User: The target is a DUF3958 family protein from Listeria seeligeri.

Target sequence: MNEQQETNERDRRIFERNEQNYHEFRFRQEALFKRLDQFWYRDREMNAFLDNHYQDLRHMDQRVIHDLEEQTNQLQKSKRQLADKEDECLHQRLASFREVQ

Starting minibinder: MEDEKELAKFKKELKKAIRILVKKNRAVFEEDSSPEGLILFFNFYKKFLDAMENLAEDFRKSDDSGKEEEEVDELLEALKSFKRLLKEFKKKAR

All structures and binding outcomes here are computed, not measured.

What does I18Y/Y45M do? Binder I18, in helix 1, packs against target W40 and M46, while binder Y45, in helix 2, touches target F25 and L57 and hydrogen-bonds to Q29.

Model: The variant ranks lower than the start and cannot be placed reliably. Tyrosine may crowd position 18, and methionine cannot reproduce the hydroxyl's hydrogen bond, but either change could be responsible.

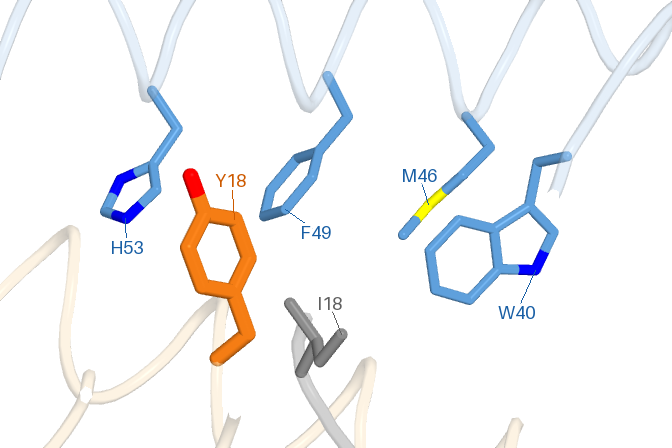
I18Y overlaid on the earlier pose near target W40, M46, F49 and H53, with the old side chain gray, the new one orange and target residues blue. Here and below, any dashes link polar atoms that lie close in one sampled model; a bond that most other predictions lack is treated as absent in the text.

User: In helix 3, binder E74 forms a salt bridge with target R35. What about E74S?

Model: It is a poorer predicted binder, with an uncertain pose. Serine is short and neutral, so losing the charge pair is the likely cost.

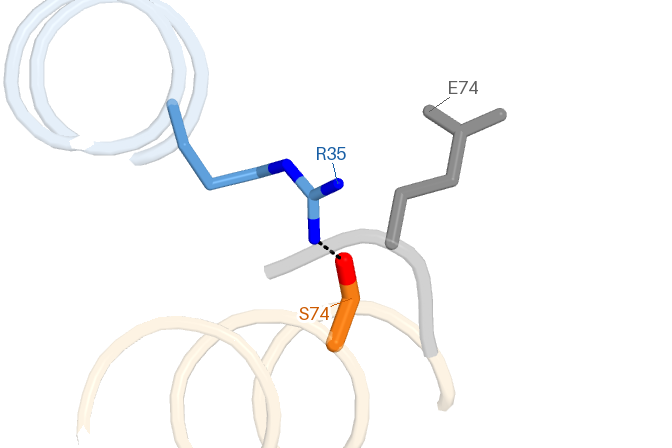
E74S beside target R35.

User: Binder F82, also in helix 3, lies against target F25, R28, Q29 and L32. How does F82L fare?

Model: This change is expected to hurt. No dependable pose emerges, but leucine probably covers this broad patch less well than an aromatic ring.

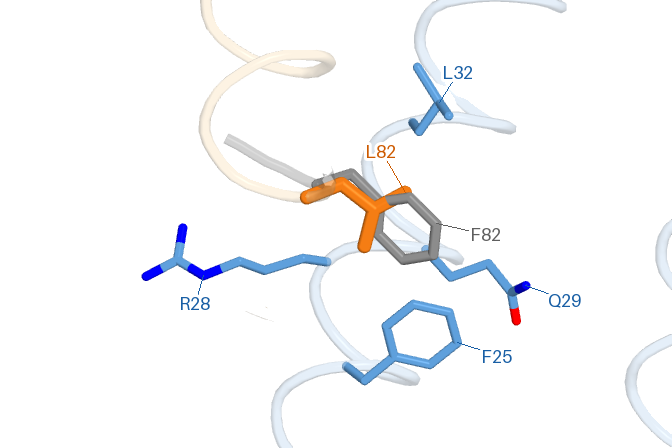
F82L with target F25, R28, Q29 and L32.

User: And S33H? Binder S33, in a loop, only grazes target R63 and D67.

Model: It ranks lower, again without a trustworthy pose. Histidine may fit the loop poorly, though such faint starting contacts explain little.

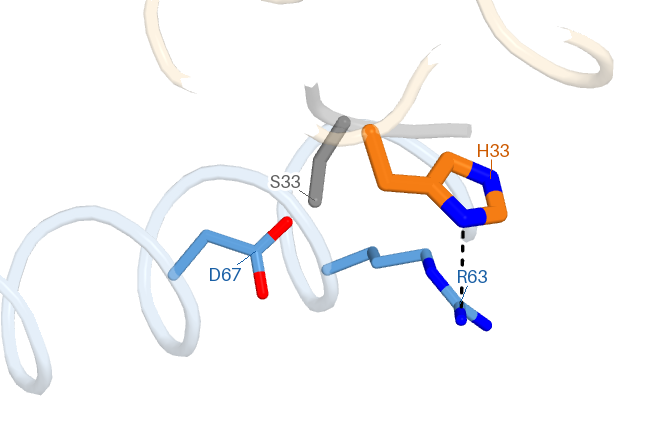
S33H near target R63 and D67.

User: Binder D32 in that loop and K92 in helix 3 make backbone hydrogen bonds with target R63 and N18, respectively. What happens with D32G/K92G?

Model: The modelled interface improves greatly, making this the best design so far. G32 only brushes target M60 and R63, G92 scarcely reaches N18 and L68, and binder F89 leaves target N21. These contacts don't explain the gain. Glycine's flexibility might help the binder settle, but neither change can be credited alone.

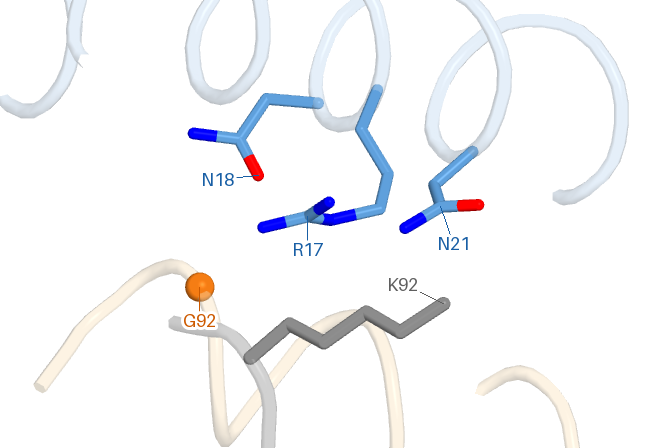
K92G near target R17, N18 and N21.

User: On that background, what about L75I? Binder L75, in helix 3, rests on target F39.

Model: The variant is a poorer predicted binder. I75 reaches target L36 as well as F39, but the pose shifts, and binder K11 trades its hydrogen bonds to target F39 and W40 for a salt bridge with D43. Branching nearer the backbone may alter how the helix sits.

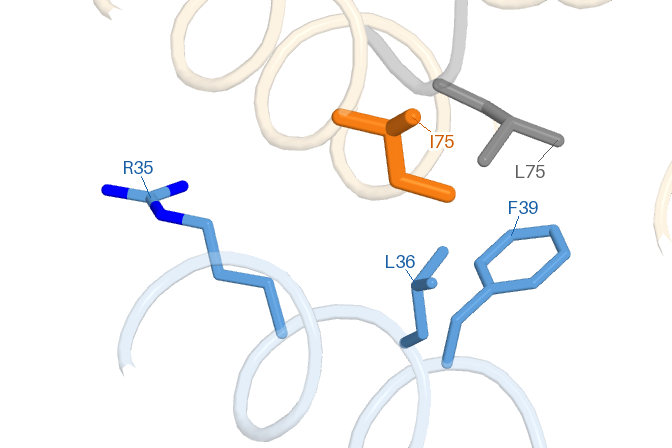
L75I with target R35, L36 and F39.

User: Binder K15, in helix 1, touches target W40 and M46 and forms salt bridges with D43 and E45. What does K15M do?

Model: It ranks higher and becomes the best design so far. In a shifted pose, M15 packs against target M46 and F49, while binder L7, F10 and K11 settle onto target W40. Methionine probably suits this nonpolar patch, and K11 now pairs with both target acids.

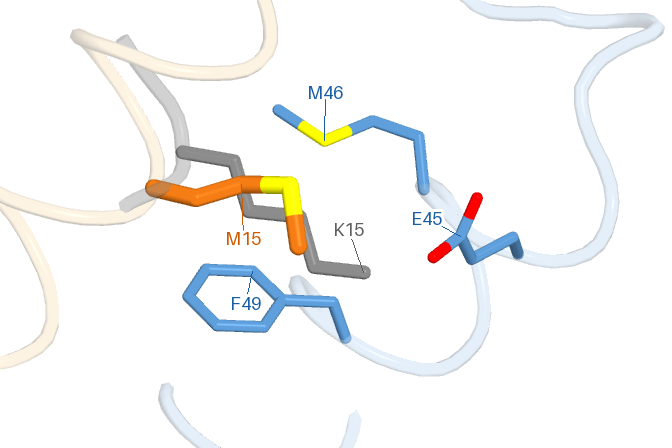
K15M with target E45, M46 and F49, the old binder overlaid on the new pose.

User: Neighbouring binder L14 now contacts target L36 and M46. How about L14R?

Model: The modelled interface deteriorates. R14 finds no lasting partner, and as the pose moves, binder L7 and F10 leave target W40. New salt bridges elsewhere apparently cannot offset putting a charge at this hydrophobic site.

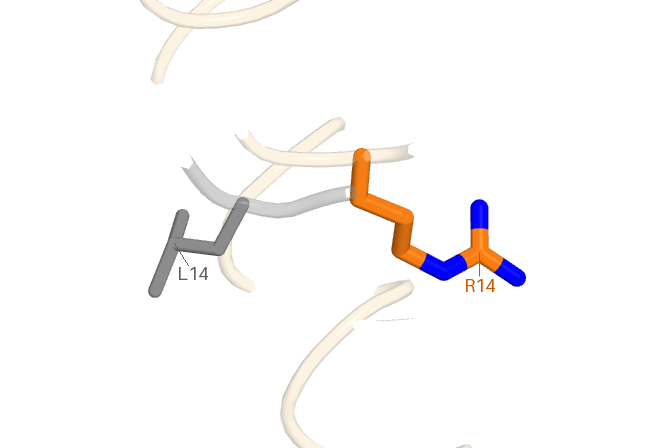
L14R, with the old binder overlaid on the new pose.

User: What about K11F? Binder K11, in helix 1, lies against target W40, D43 and M46, with salt bridges to D43 and E45.

Model: That is expected to hurt badly. F11 keeps only target M46, the binder shifts, and its L7 and F10 lose target W40. Phenylalanine cannot pair with the acids, which may matter especially now that binder K15 is gone.

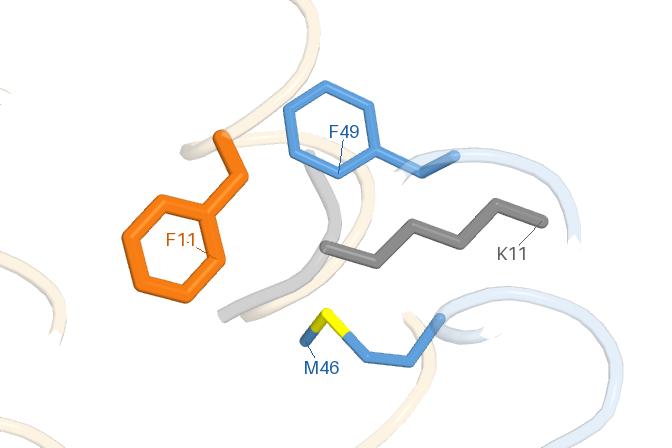
K11F with target M46 and F49, the old binder overlaid on the new pose.

User: Late in helix 1, binder F29 touches target V64. What does F29S do?

Model: The ranking is essentially unchanged, so F29 stays. S29 contacts target M60 instead, suggesting that the ring is dispensable.

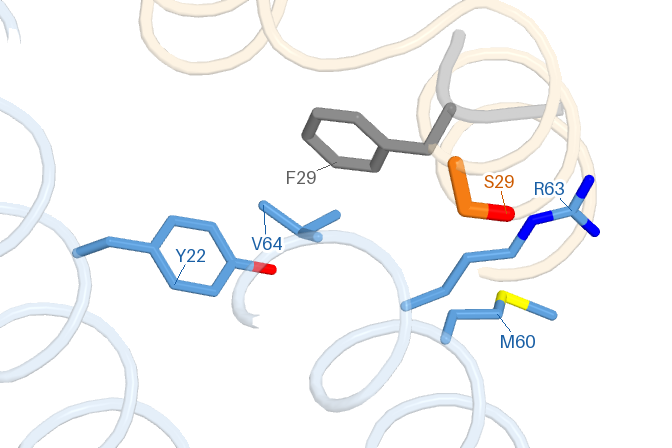
F29S among target Y22, M60, R63 and V64.

User: And F29R, replacing that same ring against target V64?

Model: It too ranks about level and is not kept. R29 lies along target M60 and V64, and binder R26 gains a salt bridge with target D56. The position seems tolerant of both size and charge.

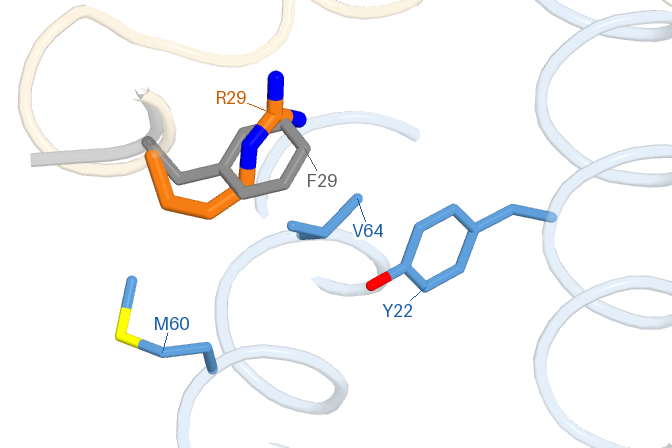
F29R with target Y22, M60 and V64.

User: Early in helix 1, binder L7 packs against target F39 and W40. How does L7D fare?

Model: It is a far poorer predicted binder. D7 makes no stable contact, the pose changes, and binder F10 and K11 also come off target W40. A short, charged side chain is probably a poor partner for these aromatic rings.

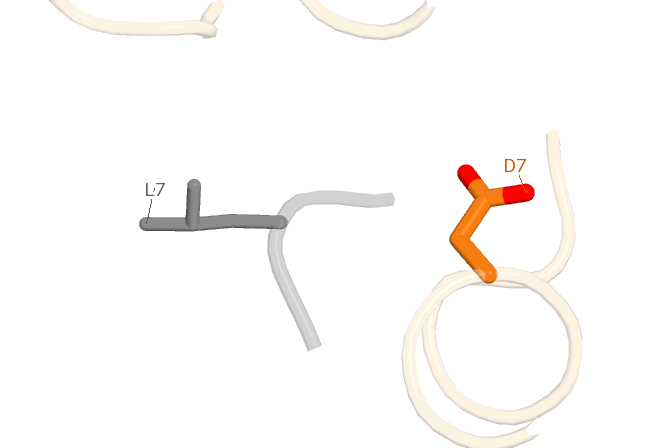
L7D, with the old binder overlaid on the new pose.

User: Binder S33 in the loop now touches target V64 and has a backbone hydrogen bond with Q71. What about S33V?

Model: The modelled interface improves, giving a new best design so far. V33 keeps that bond and packs against target V64, D67 and L68, although binder L38 loses target L68. A compact hydrophobic group plausibly fits here better than serine or the bulkier, polar histidine, though histidine was tried on a different background.

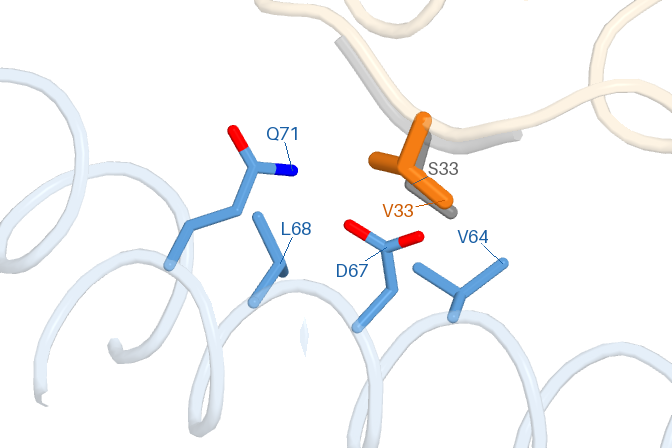
S33V with target V64, D67, L68 and Q71.

User: Binder F10, in helix 1, sits against target F39 and W40. What happens with F10R?

Model: Predicted binding stays about the same, and F10 is retained. R10 has no persistent contact, and binder L7 loses target W40. New contacts, including binder F41 with target Y22 and binder F48 with target F33, may compensate.

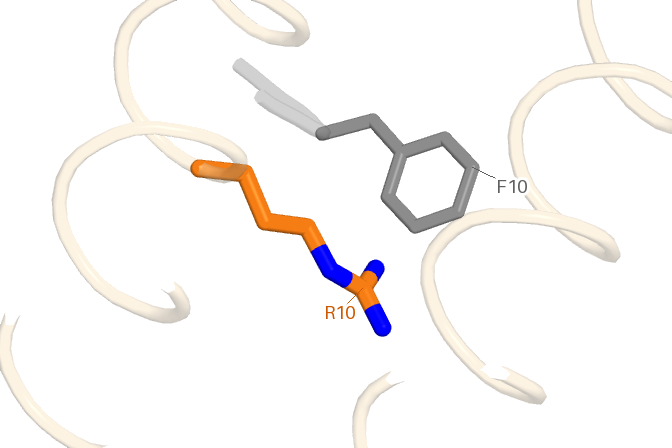
F10R, with the old binder overlaid on the new pose.

User: And V22A? Binder V22, in helix 1, meets target H53, D56 and L57.

Model: This variant ranks lower. A22 hardly reaches target H53, while binder L14 and I18 lose target L36 and F33, respectively. Alanine seems too small to support the packing along this helix.

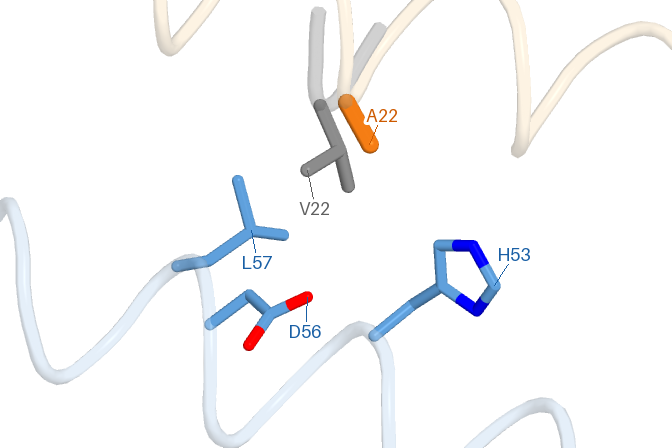
V22A with target H53, D56 and L57.

User: In helix 3, binder E71 touches target F39, and binder L79 touches target L32. What does E71D/L79F do?

Model: The ranking hardly moves, so the pair is not adopted. Both new residues keep the same partners. Binder E74 gains packing against target R35, while binder K67 loses its hydrogen bond to target F39. The changes may each be neutral or may cancel out.

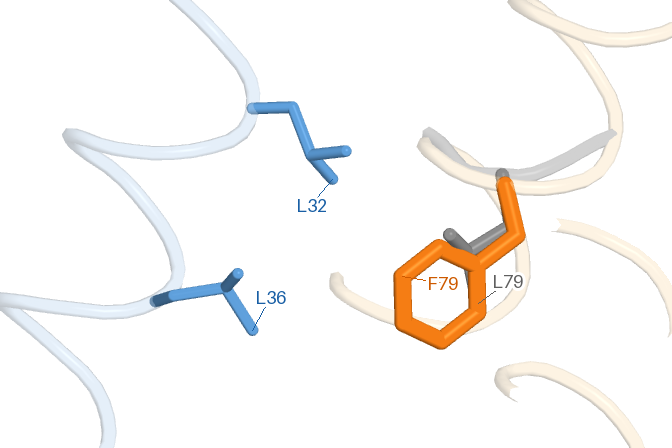
L79F with target L32 and L36.

User: Which design comes out best, and what does this target want?

Model: The best carries K15M/D32G/S33V/K92G and is a far better predicted binder than the start, with a confidently modelled interface.

Final sequence: MEDEKELAKFKKELMKAIRILVKKNRAVFEEGVSPEGLILFFNFYKKFLDAMENLAEDFRKSDDSGKEEEEVDELLEALKSFKRLLKEFKKGAR

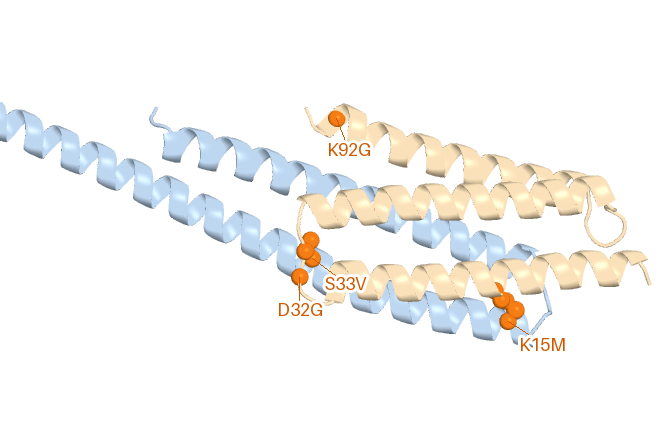
The final complex, with the target pale blue, the binder pale orange and the changed side chains as orange spheres.

In helix 1, the predictions favor hydrophobic side chains at binder 7, 14 and 15 against target L36, W40, M46 and F49, and lysine at 11 for target D43 and E45. They favor valine at 22 against target H53 and L57, and at loop position 33 against target V64 and L68. In helix 3, they prefer an acid at 74 for target R35, leucine at 75 by target F39, and an aromatic ring at 82 by target F25 and L32. The glycines at 32 and 92 are supported only as a pair, as is keeping binder I18 and Y45.

Binder positions 10 and 29 appear tolerant. The predictions argue against aspartate at 7, arginine at 14, losing the charge at 11 or 74, shrinking 22 or 82, histidine at 33 and isoleucine at 75.